Side-chain replacements in a nanobody against a YhcH/YjgK/YiaL family protein

The target was a YhcH/YjgK/YiaL family protein from Aquimarina: MIIDTLDNANFYKTLSANIETAINYLKSTDLQSLELGKHEIDGNKVFALLLNYETQNEFKDKWEAHRKYLDIHYIIEGNERIAVANILDMNPITEYEKNEDFQLFKGKGAKLYLRKNDFIILGPNDVHQPGICFDDAVSEVRKIVIKAMI

The starting nanobody, numbered sequentially like the target, was: QVQLVESGGGSVQAGGSLRLSCAASGKKVYNYPMGWFRQAPGKEREGVAALRNYTGYTYYADSVKGRFTVSLDNAKNTVYLQMNSLKPEDTALYYCAARSFPFLSITGEEDYNYWGQGTQVTVSA

Predicted starting complex, target first:
């Protein structure tokens, strides 16, 4: 798991070619004008999901992890908490779903603050729950999630 | 808040076709997974089809694969279920449902927060 700001993102380009492609896209694209939904960056290797949603209270049993893609979450507008834990500390509650690349878990973890221009990179061992509100206060978030094939 | 209104139900002979519509208001359905469910008399409600609009991923129950197609019209904020080659066993009350949150699996009924009133489909032999 890597949490940082977009200004520092160049440090992480050497992790993989697909992460470099993702970081270049974040730095070079007018994200404010981007339409909601899926945007291909490099076929099925790298693609973006532009989302606008409301934050909500944490669920104990709605944590997820991925096996095929890394997640890169970047906050365009608003803020949220994201809960993160190592997969070794979590209890799976479903089998891995190959078609959508996820598995559900229950447990506890650290809650990280994400605000405008923050990003987080989540690997296969980073079980997470995004979109958690502050003090039960629902707010809107505009976010891009880049899926980078491992 | 999301409100969902189904339409397009009715009676049809076996082998016929119907197209169900689910008009949404309050929020853009593009950001949320949508599902079609059905309940036959005396049976439990079952998932029929689902769509994660923002990725384009679709799910179909085995009993309807190749016959039913789910689709989205963003301009009308409406989800469709095209039902072809209908059978008497497709007779049911059909519900449209939406998630309140964009993440998580699209196949679990318990994760759907908003439900329409349902539209009746009757397929005669």
């Amino acid at each position: 798991m890597i949490i940082d700001t977009l200004d520092n993102a160049n440090f992480y380009k050497t992790l993989s070619a697909n992460i470099e492609t993702a970081i270049n896209y974040l730095k070079s694209t007018d994200l404010q004008s981007l339409e909601l939904g899926k945007h291909e960056i490099d076929g099925n290797k790298v693609f973006a999901l532009l989302l606008n949603y409301e934050t909500q209270n944490e669920f104990k049993d709605k944590w997820e992890a991925h096996r095929k893609y890394l997640d890169i979450h970047y906050i365009i507008e608003g803020n949220e908490r994201i809960a993160v834990a190592n997969i070794l500390d979590m209890n799976p509650i479903t089998e891995y779903e190959k078609n959508e690349d996820f598995q559900l878990f229950k447990g506890k973890g650290a809650k990280l603050y994400l605000r405008k221009n923050d990003f987080i990179i989540l690997g296969p061992n980073d079980v997470h729950q995004p979109g958690i509100c502050f003090d039960d206060a629902v707010s809107e978030v505009r976010k891009i999630v880049i899926k980078a094939m491992i | 808040q999301v409100q969902l209104v189904e339409s397009g139900g009715g009676s049809v002979q076996a082998g016929g076709s119907l197209r169900l519509s689910c008009a949404a208001s309050g929020k853009k359905v593009y950001n949320y997974p949508m599902g079609w469910f059905r309940q036959a008399p005396g049976k439990e409600r079952e998932g029929v089809a689902a769509l994660r609009n923002y990725t384009g991923y679709t799910y179909y129950a085995d009993s309807v694969k190749g016959r039913f197609t789910v689709s989205l019209d963003n301009a009308k904020n409406t989800v469709y279920l095209q039902m072809n080659s209908l059978k008497p066993e497709d007779t049911a009350l059909y519900y449209c449902a939406a998630r309140s949150f964009p993440f998580l699996s699209i196949t679990g009924e318990e994760d759907y927060n908003y439900w329409g009133q349902g539209t009746q489909v009757t397929v005669s032999a």

All structures and binding outcomes here are computed predictions, not measurements.

The first mutant had serine in place of Asn31 (CDR1), which touched target Leu36 and hydrogen-bonded to the Asn52 backbone, and aspartate in place of Tyr54 (CDR2), which lay against target Leu49 and Leu51 and shared a backbone hydrogen bond with Lys38. Predicted binding worsened. Ser31 kept only its hydrogen bond, and Asp54 scarcely reached the leucines. A carboxylate probably suited that nonpolar patch poorly, though neither replacement was isolated.

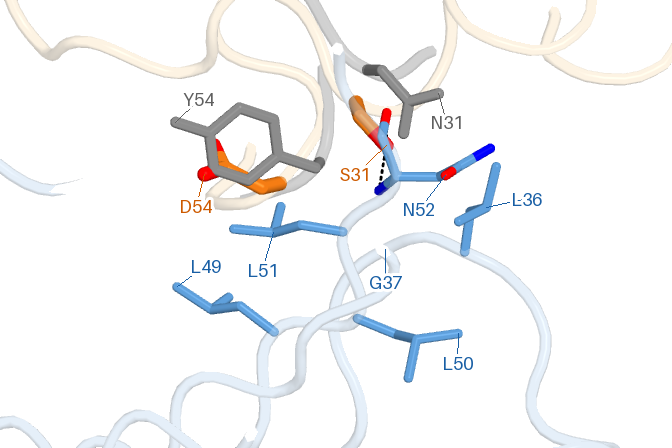
Ser31 and Asp54 near target Leu36, Leu49, Leu51 and Asn52, with old side chains gray, new ones orange and target residues blue. These views use one predicted model apiece and draw its polar contacts as dashes; the description keeps to bonds found in a majority of the models.

Tyrosine in place of Arg52 altered a CDR2 residue that formed a salt bridge with target Glu100. Against the starting design, the computed outcome was negative. The tyrosine found no lasting partner, suggesting that the charge pair mattered.

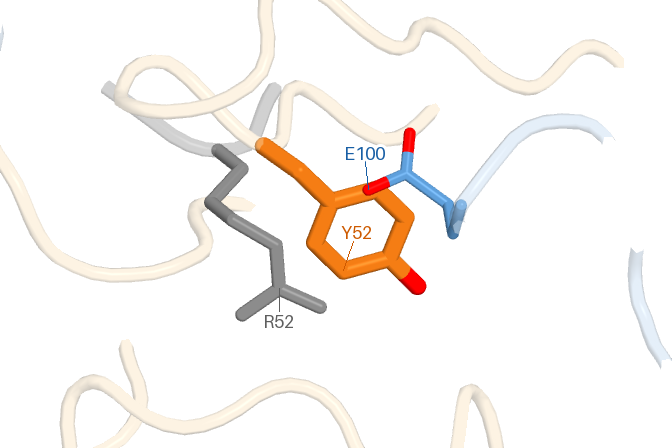
Tyrosine in place of Arg52, with target Glu100.

Tyrosine was next put in place of Ser105, a CDR3 residue resting on target Phe102. The predicted result was parity with the starting design, which was retained. The ring met the same phenylalanine and binder Phe103 reached target Lys143, but the added bulk apparently offered little.

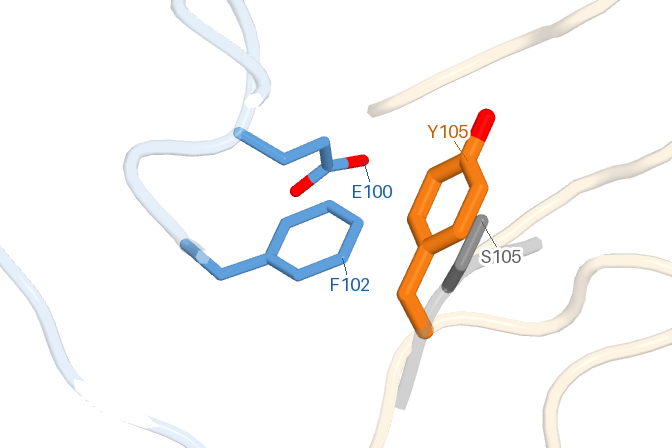
Tyrosine in place of Ser105, with target Glu100 and Phe102.

Phenylalanine in place of Tyr54 removed the hydroxyl from the ring covering target Leu49 and Leu51. For modelled binding it was neutral, and it was not kept. Both leucine contacts survived while the backbone bond to Lys38 disappeared, so nonpolar packing seemed to be what counted.

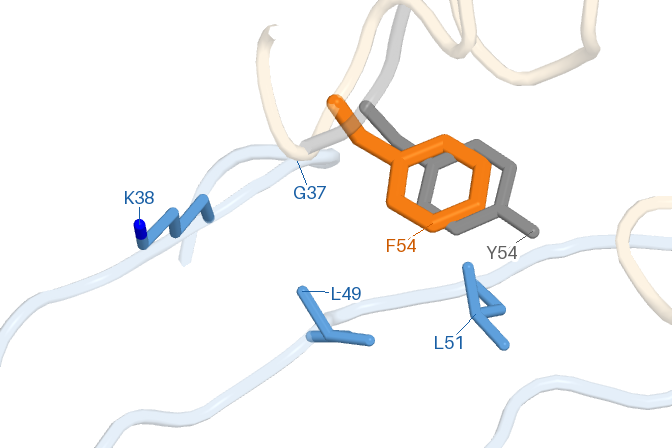
Phenylalanine in place of Tyr54, with target Lys38, Leu49 and Leu51.

Arginine in place of Phe101 changed a CDR3 residue nestled against target Tyr53, Gln56, Pro130 and Gly131. It made predicted binding weaker. The mutant could not be placed reliably, so its contacts remained unknown, but a charged side chain was plausibly a poor substitute for the ring.

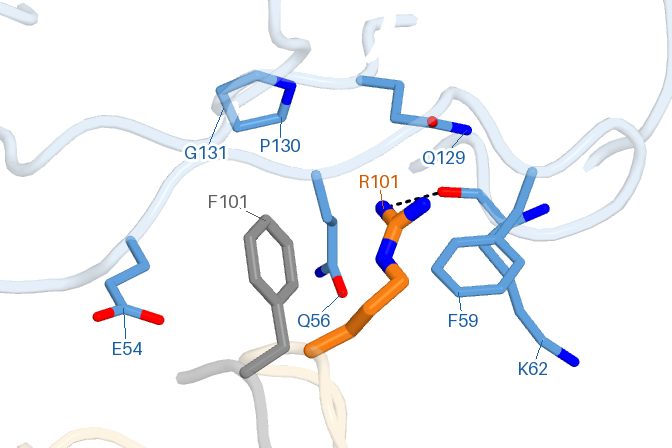
Arginine in place of Phe101, with target Gln56, Pro130 and Gly131.

Glycine in place of binder Leu104 removed a CDR3 side chain that leaned on target Lys62. It yielded a far tighter predicted binder, which became the best design so far. The backbone at 104 now hydrogen-bonded to target Glu64. Glycine, small and flexible, may have let the loop settle closer.

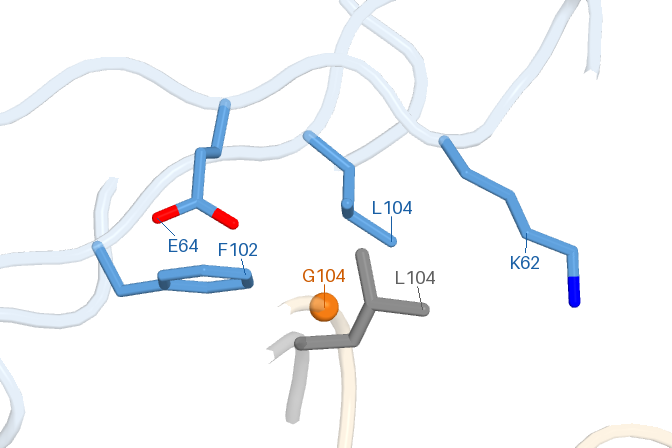
Glycine in place of binder Leu104, with target Lys62 and Glu64.

On that design, phenylalanine was put in place of Asn31, now only grazing target Leu36, and leucine in place of Phe101, which touched target Tyr53, Gln56 and Gly131. Predicted binding worsened. Phe31 met Leu36 and Gly37, but Leu101 lost Gly131, and binder Phe103 left target Leu51. Looser CDR3 packing may have been responsible, although either replacement could have contributed.

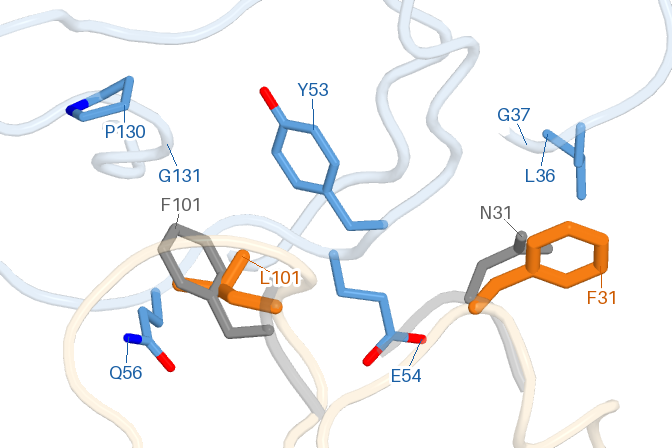
Phe31 and Leu101, with target Leu36, Gly37, Tyr53, Gln56 and Gly131.

Another mutant had glutamate in place of Phe103, which was surrounded by target Leu51, Tyr53, His73, Pro130 and Val145, and leucine in place of Asp111, the CDR3 salt-bridge partner of target Lys62. Against the best design so far, the computed outcome was negative. Glu103 paired with Lys143 but kept only Leu51 of its former contacts and approached the like-charged Asp71. Leu111 merely touched Lys62. The new salt bridge apparently could not offset these combined costs.

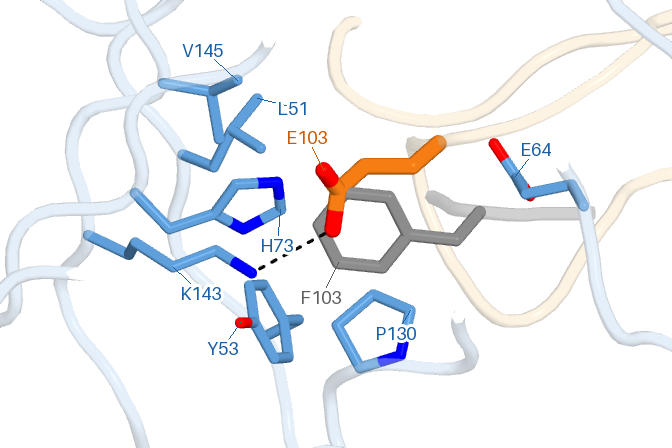
Glutamate in place of Phe103, with target Leu51, Tyr53, Pro130 and Lys143.

Methionine in place of Phe101, beside target Tyr53, Gln56 and Gly131, was examined together with leucine in place of Gly104, whose backbone bonded to target Glu64. The result was a large predicted loss. Met101 kept all three neighbors, and Leu104 kept the bond while touching Lys62, so the contacts did not explain the drop. It did agree with the earlier preference for glycine over leucine.

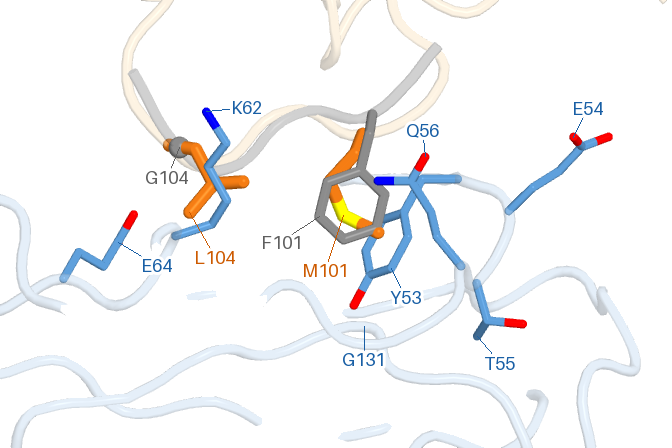
Met101 and Leu104 of the binder, with target Tyr53, Gln56, Lys62 and Glu64.

Alanine in place of Gly104 added just a methyl group beside the backbone bond to target Glu64. For predicted binding it was detrimental. The bond persisted, and binder Tyr30 and Ser105 even gained contacts with target Gly37 and Phe102. The bond alone therefore could not account for glycine's advantage, which perhaps lay in backbone freedom or close fit.

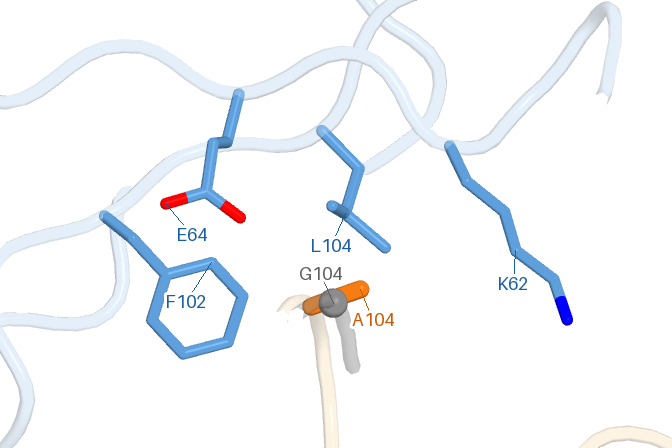
Alanine in place of Gly104, with target Lys62 and Glu64.

Threonine in place of Asn31 changed the residue at the edge of target Leu36. It made modelled binding no different and was not retained. Thr31 sat more fully against the leucine, and binder Ser105 met target Phe102, but these contacts seemed to add little.

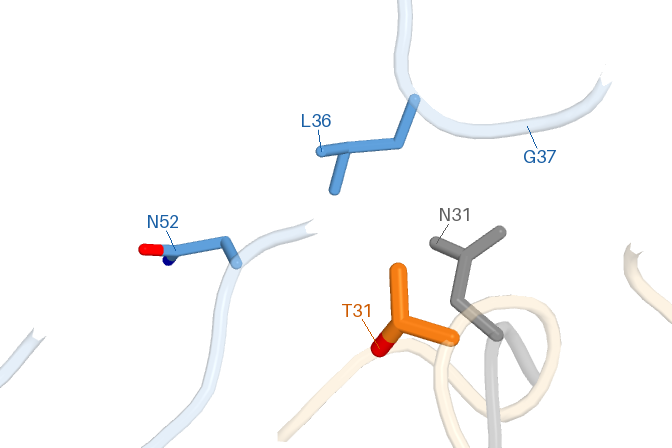
Threonine in place of Asn31, with target Leu36, Gly37 and Asn52.

Asparagine in place of Tyr57, a CDR2 residue lying on target Asn99 and Glu100, was combined with tryptophan in place of Phe103, in the pocket around target Leu51, Tyr53 and Pro130. The pair yielded a looser predicted binder. Asn57 hydrogen-bonded to Glu100 but lost Asn99, Trp103 retained only Pro130, and binder Phe101 left Tyr53. The indole may have been too large, though its effect was not isolated.

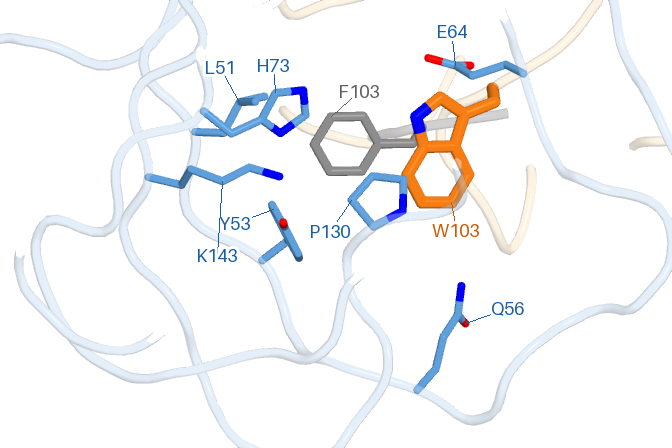
Tryptophan in place of Phe103, with target Leu51, Tyr53, His73 and Pro130.

Valine in place of Ile106 shortened a CDR3 side chain that only brushed target Glu100. Predicted binding held, and isoleucine stayed. Valine was equally peripheral, which probably explained why one carbon mattered so little.

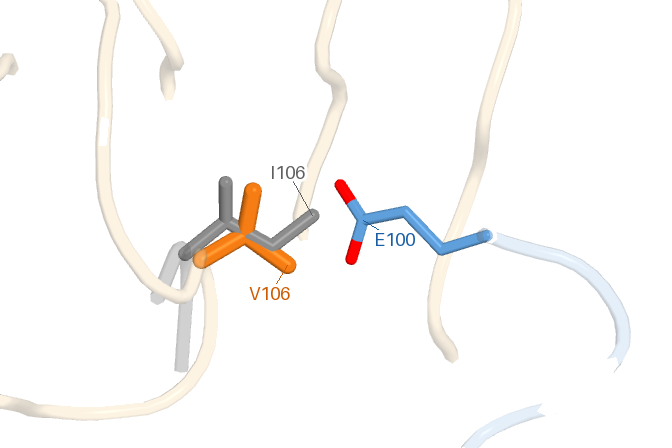
Valine in place of Ile106, with target Glu100.

The next mutant carried lysine in place of Tyr30, a CDR1 residue in marginal contact with target Leu36, and leucine in place of Tyr54, over target Leu49 and Leu51. The computed outcome was positive, making this the best design so far. Lys30 settled against Leu36, while Leu54 kept both leucines and added Gly37. Binder Arg52 and Ser105 also gained packing against target Glu100 and Phe102. Better nonpolar fit was a likely cause, but the credit belonged to the pair.

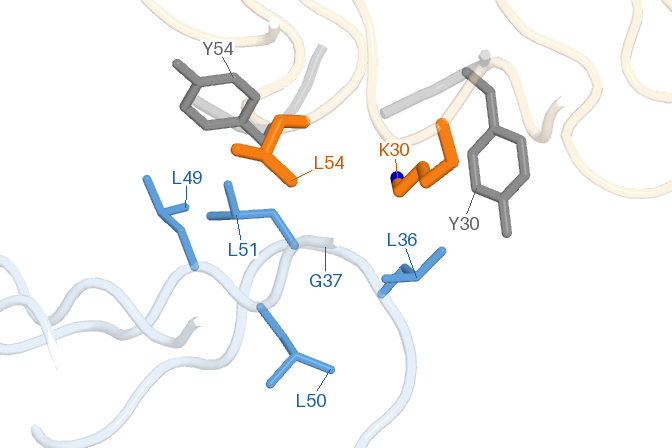
Lys30 and Leu54, with target Leu36, Gly37, Leu49 and Leu51.

On this background, serine was examined in place of Asn31, which now touched target Leu36 and Asn52 and hydrogen-bonded to the latter's backbone. The result was a predicted gain, and the mutant became the best design so far. Ser31 kept only the hydrogen bond. Binder Phe101 exchanged target Tyr53 for Phe59, and Phe103 lost His73 and Val145, so the contacts gave no clear reason. The gain hinted that aspartate had caused the first mutant's loss, although the backgrounds differed.

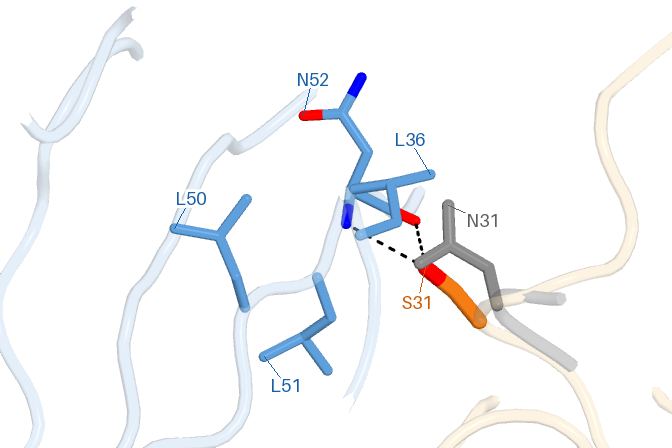
Serine in place of Asn31, with target Leu36 and Asn52.

Serine in place of Tyr32, a CDR1 residue that lay against target Tyr53 and hydrogen-bonded to the Glu54 backbone, was paired with phenylalanine in place of Ile106, at the fringe of target Glu100. For predicted binding this was strongly detrimental. Ser32 made no stable contact, and Phe106 remained peripheral. Binder Lys28 gained a salt bridge with target Glu54 and the CDR3 contacts shifted, without rescuing the mutant. Losing the tyrosine was the likelier cause, though it was not tested alone.

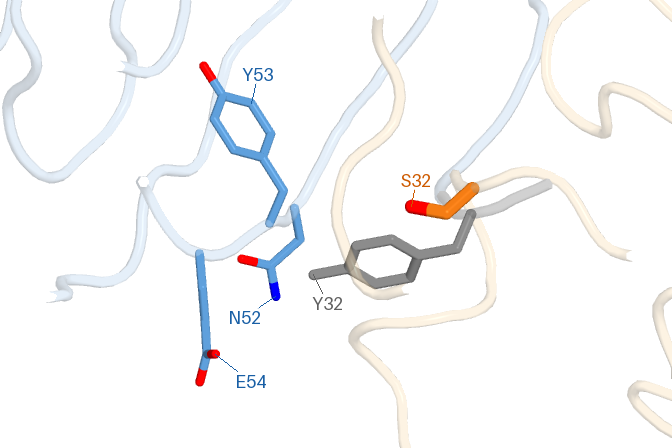
Serine in place of Tyr32, with target Asn52, Tyr53 and Glu54.

The best design overall carried Lys30, Ser31, Leu54 and Gly104. It had a confidently modelled interface and was predicted to bind far better than the start: QVQLVESGGGSVQAGGSLRLSCAASGKKVKSYPMGWFRQAPGKEREGVAALRNLTGYTYYADSVKGRFTVSLDNAKNTVYLQMNSLKPEDTALYYCAARSFPFGSITGEEDYNYWGQGTQVTVSA

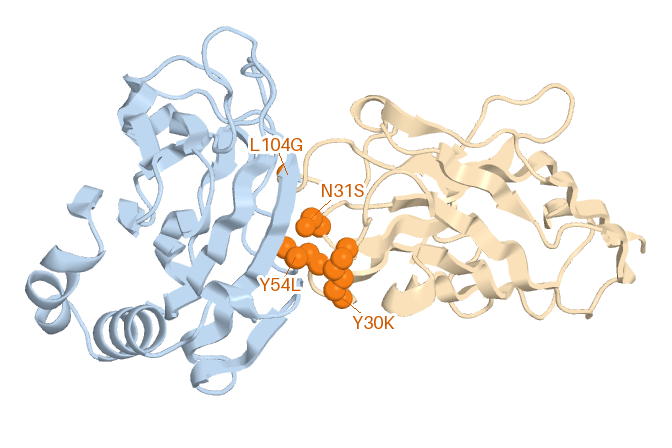
The final complex, with the target pale blue, the binder pale orange and the changed side chains as orange spheres.

For this target, the predictions favored a binder with a nonpolar side chain at 54 over target Leu49 and Leu51, and phenylalanines at 101 and 103, the first against target Gln56, Phe59 and Gly131 and the second against Leu51, Tyr53 and Pro130. Glycine at 104, beside target Glu64, gave the clearest single gain, and even alanine was disfavored there. In CDR1, the preferred design had Lys30 on target Leu36, a small hydrogen-bonding serine at 31 and Tyr32 against target Tyr53. It also kept Tyr57 and the salt bridges from Arg52 and Asp111 to target Glu100 and Lys62, although support for positions 32, 57, 103 and 111 came only from paired replacements. Position 105 tolerated tyrosine and 106 valine, without benefit. The predictions argued against charges at 54, 101 or 103, against giving up the salt bridges, and against any assumption that more contacts meant a better design.